Target, an NFACT RNA-binding domain-containing protein from a viral metagenome: MYTEVFNGNYHIRLGKKQQENDNIIRTSPQTALWFHLKDFPSAHAVVTNIVKPGVYDKEVIIRAASLVKDNAKQGVNNLQKLSVNYLPIKNVKRTEIPGQVILTKTPKTIHI

Starting antibody Fv: VH: QVQLVQSGAEVKKPGSSVKVSCKVSGGSIRKGLTNWVRQAPGQGLEWMGRIIAQYDDTNYAQKFQGRVTITADESTSTAYMELSSLRSEDTAVYYCARFVNESGLNIWGQGTMVTVSS VL: DIQMTQSPSSLSASVGDRVTITCQASQDVKFYLNWYQHKPGKAPNLLISDADTLHTGVPSRFSGSGSGTHFTFTISSLQPEDIATYYCQHDYNINLLTFGQGTKLEIK

Binder residues are marked HC (heavy chain) or LC (light chain) and numbered sequentially along each chain; unmarked residues belong to the target. All structures and outcomes here are computed, and none has been tested by experiment.

The site is mostly loops. Initially, the HC covers D39, F40, P41 and L79, while the LC reaches K16, K17, I97 and the K73–V76 stretch. Both chains contact K73 and the helical residue Q18. The starting design is the first lead.

## Variant 1

HC S103→Y + HC N106→G leaves predicted binding essentially unchanged. In CDR-H3, the serine hydrogen-bonds to K73, whereas the tyrosine lies against Q18 and G99 and bonds to N21 and the G99 backbone. HC 106 makes no lasting contact either way. The added contacts bring no net gain, and neither swap is kept.

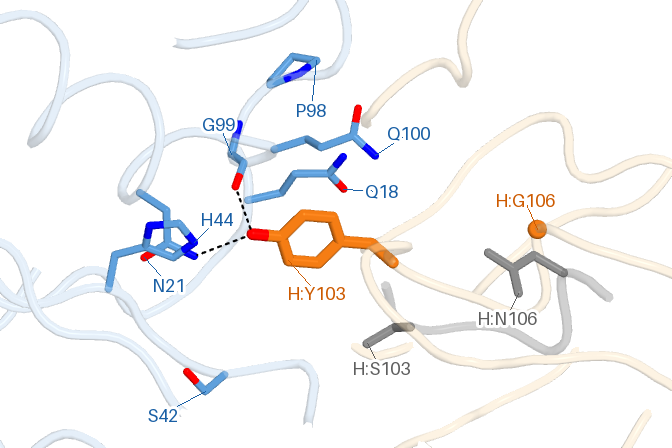
HC S103→Y + HC N106→G near Q18, N21 and G99, with old side chains gray, new ones orange and target residues blue. In every panel, a dashed line is a polar contact in that particular model; the text goes by what most predictions agree on, which may be fewer bonds.

## Variant 2

HC Y55→M + LC F31→A is expected to hurt. The CDR-H2 tyrosine covers F40 and L79 and hydrogen-bonds to the Q80 backbone; methionine retains only L79. In CDR-L1, alanine cannot replace the phenylalanine's contact with K16 and K17. HC Q54 also loses its bond to D39. Either missing ring could be responsible, and the lead stands.

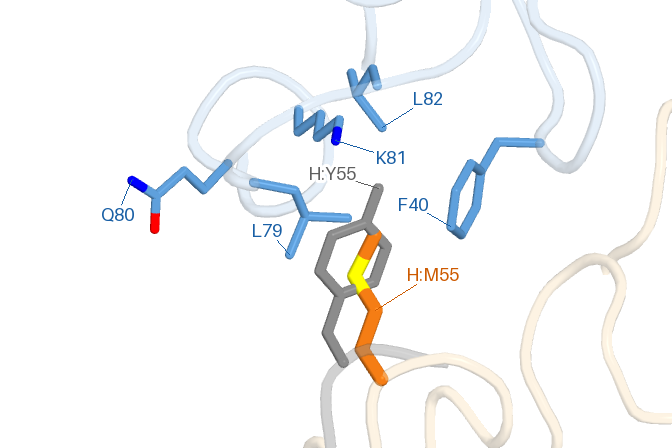
HC Y55→M beside F40, L79 and Q80.

## Variant 3

LC F31→M + LC D91→K is predicted to impair binding severely. No reliable bound arrangement emerges, so the new contacts are unknown. The CDR-L3 aspartate normally forms a salt bridge with K73, making repulsion between lysines a plausible cause, although the ring beside K16 and K17 is also gone. The pair is dropped.

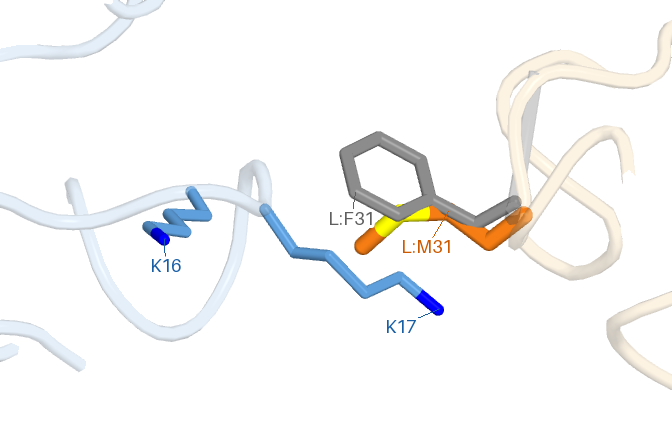
LC F31→M near K16 and K17, superimposed on the earlier design's pose.

## Variant 4

With HC F99→A + LC I94→W, the modelled interface improves. Alanine gives up the phenylalanine's contact with P41. The CDR-L3 tryptophan keeps the isoleucine's contacts with K73 and V76 and its backbone bond to Q74, but leaves G75, and LC Y92 disengages from Q74. These losses do not explain the gain, though the broad indole may fit this surface better. This variant becomes the current lead.

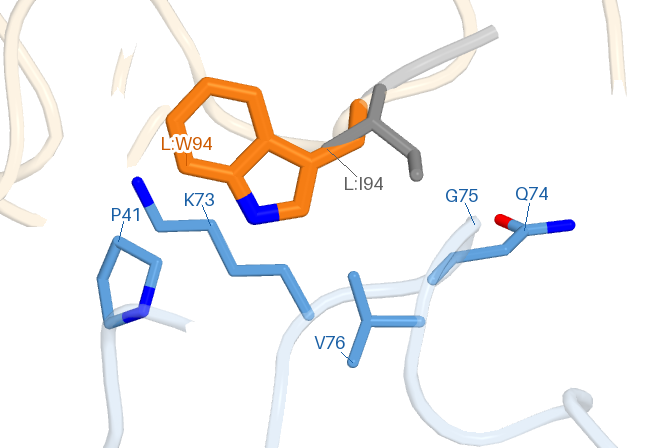
LC I94→W among P41, K73, Q74 and V76.

## Variant 5

HC L33→I + HC S103→Y is predicted to boost binding. HC 33, in CDR-H1, only grazes F40 and P41 either way, with isoleucine also brushing V76. At HC 103, a serine that now scarcely reaches P41 and K73 gives way to a ring resting against Q18, P41, S42 and K73. Better filling probably contributes, but the same tyrosine brought no net gain in variant 1, so its context may matter. Both swaps are carried forward.

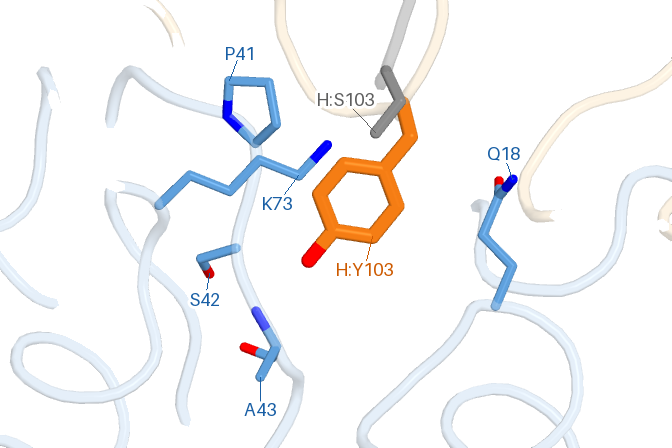
HC S103→Y amid Q18, P41, S42 and K73.

## Variant 6

The modelled interface deteriorates sharply with LC D50→F + LC Y92→N. In the current lead, the CDR-L2 aspartate hydrogen-bonds to the Q18 backbone; phenylalanine lies against K17 and Q18 but cannot make that bond. LC 92 stays marginal at K73. HC Y55 also loses its Q80 bond, and LC W94 leaves P41 and V76, suggesting a wider disturbance. Neither swap is retained.

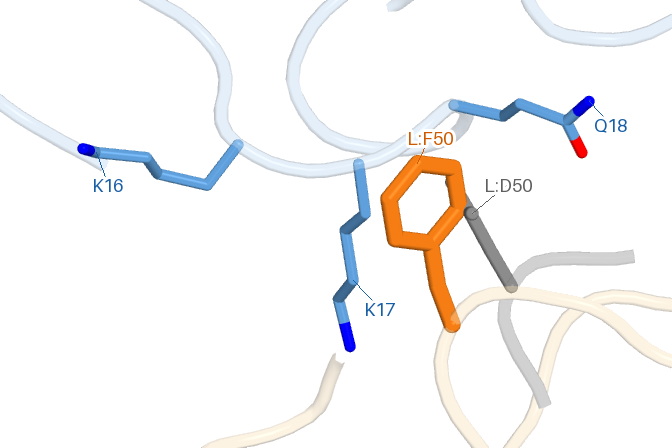
LC D50→F next to K17 and Q18.

## Variant 7

HC E102→T + LC T53→Y is expected to make little difference. Shortening the CDR-H3 glutamate removes its hydrogen bond to Q100. The CDR-L2 tyrosine preserves contact with Q18 and P98, adds Q19 and bonds to D22, while HC K31 gains a salt bridge with D39. Gains and losses may cancel, and the current lead stays.

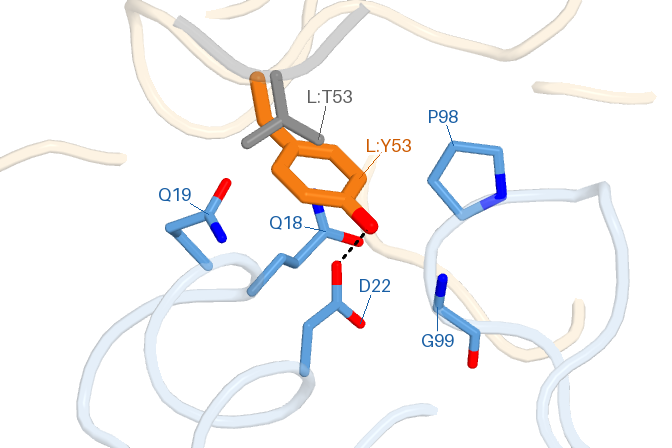
LC T53→Y near Q18, Q19, D22 and P98.

## Variant 8

LC F31→K + LC T53→Q is predicted to diminish binding. Lysine loses the ring's contact with K17, and glutamine keeps Q18 but not P98. The LC D52 salt bridge to K17 and the LC D50 bond to Q18 also disappear. Added positive charge may be unwelcome beside K17. The swaps are discarded.

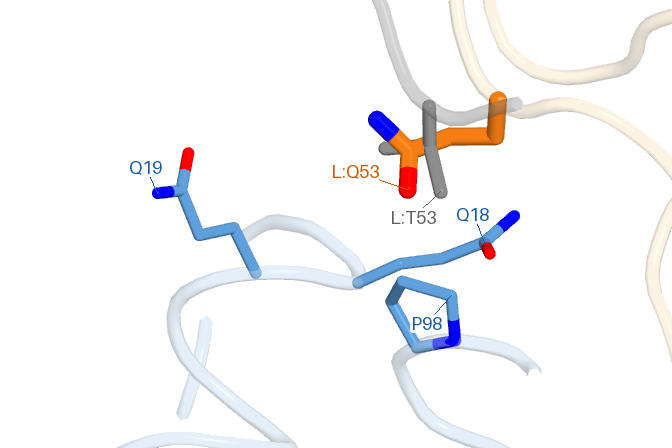
LC T53→Q beside Q18, Q19 and P98.

## Variant 9

LC D50→L + LC T56→G is expected to hurt considerably. Leucine still meets Q18 but lacks the bond to its backbone, and glycine forfeits most of the threonine's contact with I97. The LC S49 bond to Q18 and the HC Y55 bond to Q80 go too. Together with variant 6, this suggests that LC 50 needs a polar acceptor, though neither variant isolates it. The current lead is unchanged.

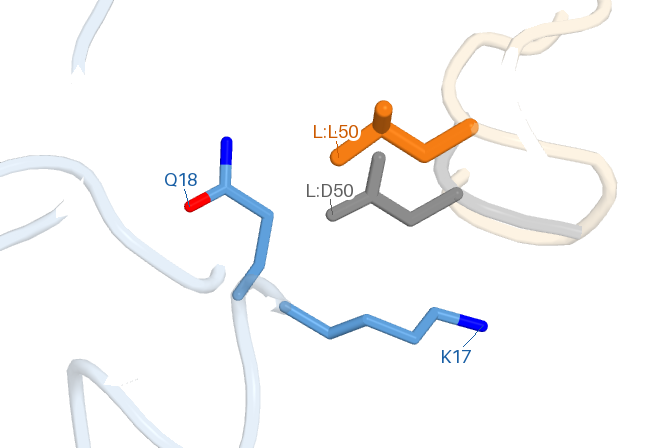
LC D50→L facing K17 and Q18.

## Variant 10

HC Y103→S + LC W94→I, which restores two starting residues, is predicted to impair binding greatly. Serine only skims the surface that the tyrosine covered. Isoleucine regains G75 but loses P41, which the tryptophan reaches in the current lead. LC Y92 and LC N93 gain bonds to Q74, while LC D50 and LC D91 lose bonds to Q18 and K73. The large rings appear more valuable than the recovered Q74 bonds, and both remain.

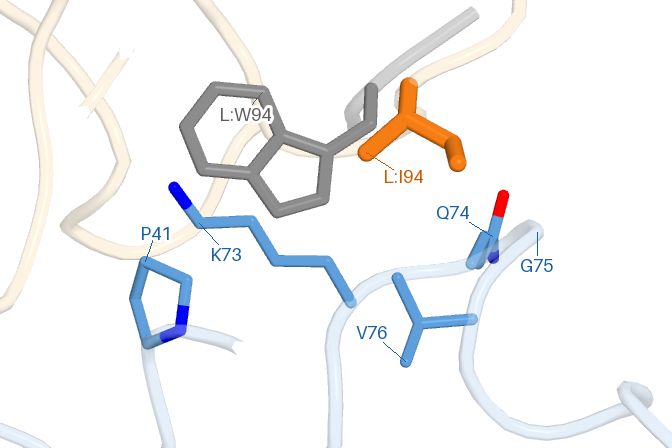
LC W94→I among P41, K73, G75 and V76.

## Variant 11

HC A99→H + LC D52→E is expected to help. Histidine, like alanine, sits just at the edge of P41, and glutamate preserves the K17 salt bridge with a longer reach. The gains appear elsewhere: HC I33 settles against P41, HC Q54 against F40, and HC E102 bonds to H36. A subtle reseating may explain the result, but neither swap can be credited alone. Both enter the current lead.

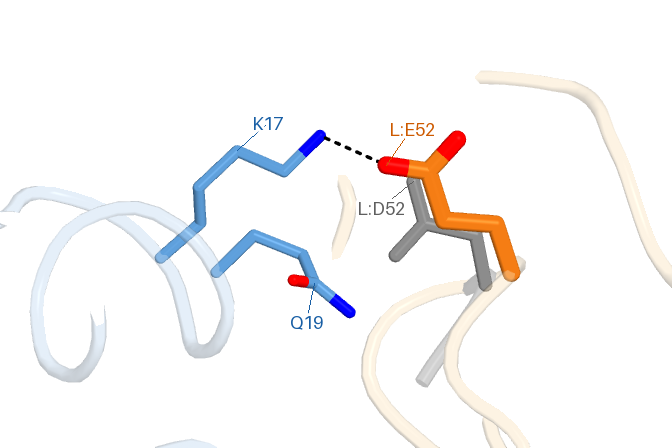
LC D52→E near K17 and Q19.

## Variant 12

For HC I52→R + HC E102→S, the modelled interface deteriorates. In CDR-H2, arginine keeps F40 and bonds to the D39 backbone but abandons the isoleucine's hydrophobic contact with L79. Serine seems too short to replace the glutamate's bonds to H36 and H44. The antibody shifts, and HC Y55 engages D39 as HC K31 and HC G32 release it. The variant is set aside.

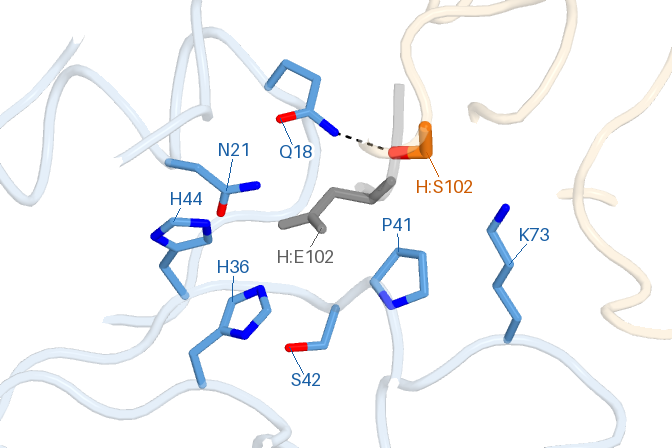
HC E102→S near H36, P41 and H44.

## Variant 13

LC Y32→F + LC S49→N is predicted to diminish binding substantially. The CDR-L1 ring still meets K73, and the framework asparagine bonds to Q18 as the serine did, so local contacts do not explain the drop. However, the three contacts gained in variant 11 vanish, hinting that the missing hydroxyl or the bulkier amide alters the fit. The current lead holds.

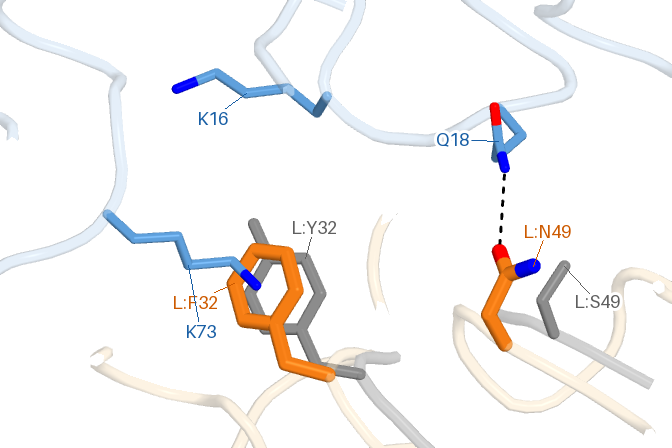
LC Y32→F + LC S49→N with K16, Q18 and K73.

## Variant 14

HC Y103→S + LC E52→S is expected to hurt badly. In the current lead, the tyrosine lies against Q18 and G99 and bonds to N21 and the G99 backbone; serine merely brushes K73. The LC swap removes the K17 salt bridge, and the gains of variant 11 are lost again. Both short side chains probably fall short of their partners, and neither is adopted.

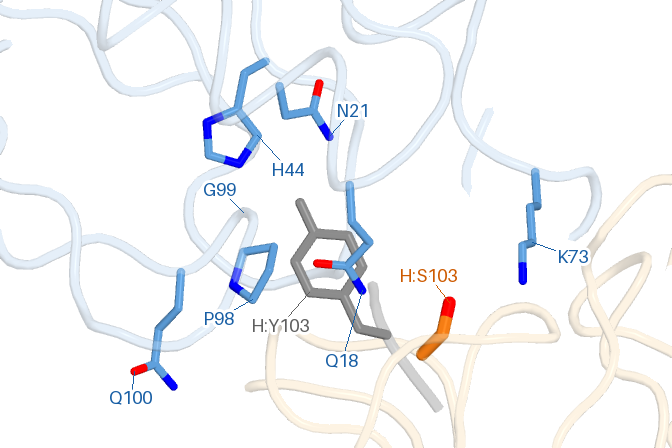
HC Y103→S near Q18, N21, K73 and G99.

## Variant 15

A large loss of binding is predicted for HC Y55→L + HC Y103→H. The complex cannot be modelled with confidence, so any explanation is tentative. Leucine cannot supply the bond to Q80, and histidine may be too short to bridge N21 and G99. Both tyrosines stay.

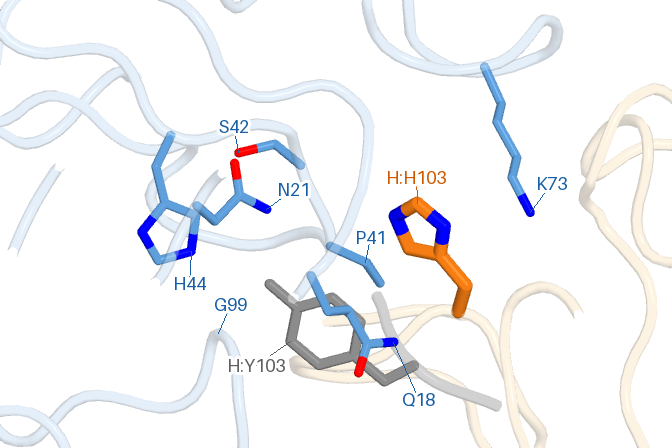
HC Y103→H with Q18, N21, P41 and G99.

## Final design and target preferences

The best design overall is variant 11: VH: QVQLVQSGAEVKKPGSSVKVSCKVSGGSIRKGITNWVRQAPGQGLEWMGRIIAQYDDTNYAQKFQGRVTITADESTSTAYMELSSLRSEDTAVYYCARHVNEYGLNIWGQGTMVTVSS VL: DIQMTQSPSSLSASVGDRVTITCQASQDVKFYLNWYQHKPGKAPNLLISDAETLHTGVPSRFSGSGSGTHFTFTISSLQPEDIATYYCQHDYNWNLLTFGQGTKLEIK

It carries HC L33→I + HC F99→H + HC S103→Y + LC D52→E + LC I94→W. Its interface is confidently modelled, and its predicted binding is far better than at the start.

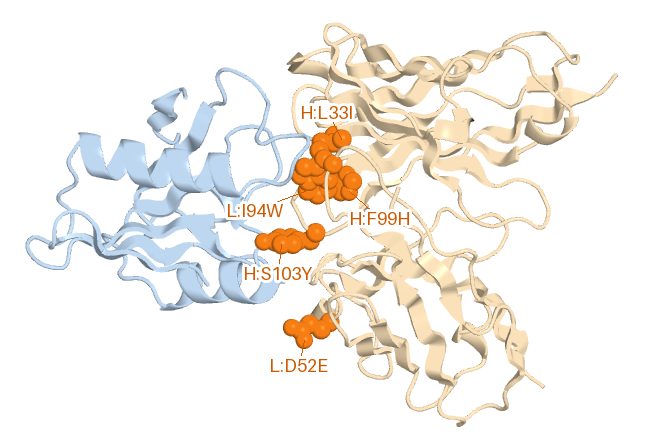
The final complex, with the target pale blue, the binder pale orange and side chains that differ from the start as orange spheres.

Because the swaps come in pairs, individual preferences are inferences. The predictions favor large aromatics: tyrosine at HC 103 toward Q18, N21 and G99, tryptophan at LC 94 against P41, K73 and V76, and phenylalanine at LC 31 beside K17. The F40/L79 patch suits isoleucine at HC 52 and tyrosine at HC 55, which also bonds to Q80.

They also favor acids at LC 52 and LC 91 for K17 and K73, and aspartate at LC 50 for the Q18 backbone. Glutamate at HC 102 reaches H36 and H44, although an earlier variant with threonine there breaks even.

The predictions argue against lysines facing K17 or K73, hydrophobic residues at LC 50, and shrinking the interface aromatics. Even conservative swaps at LC 32 and LC 49 are costly together, and additional contacts alone do not guarantee a better modelled interface.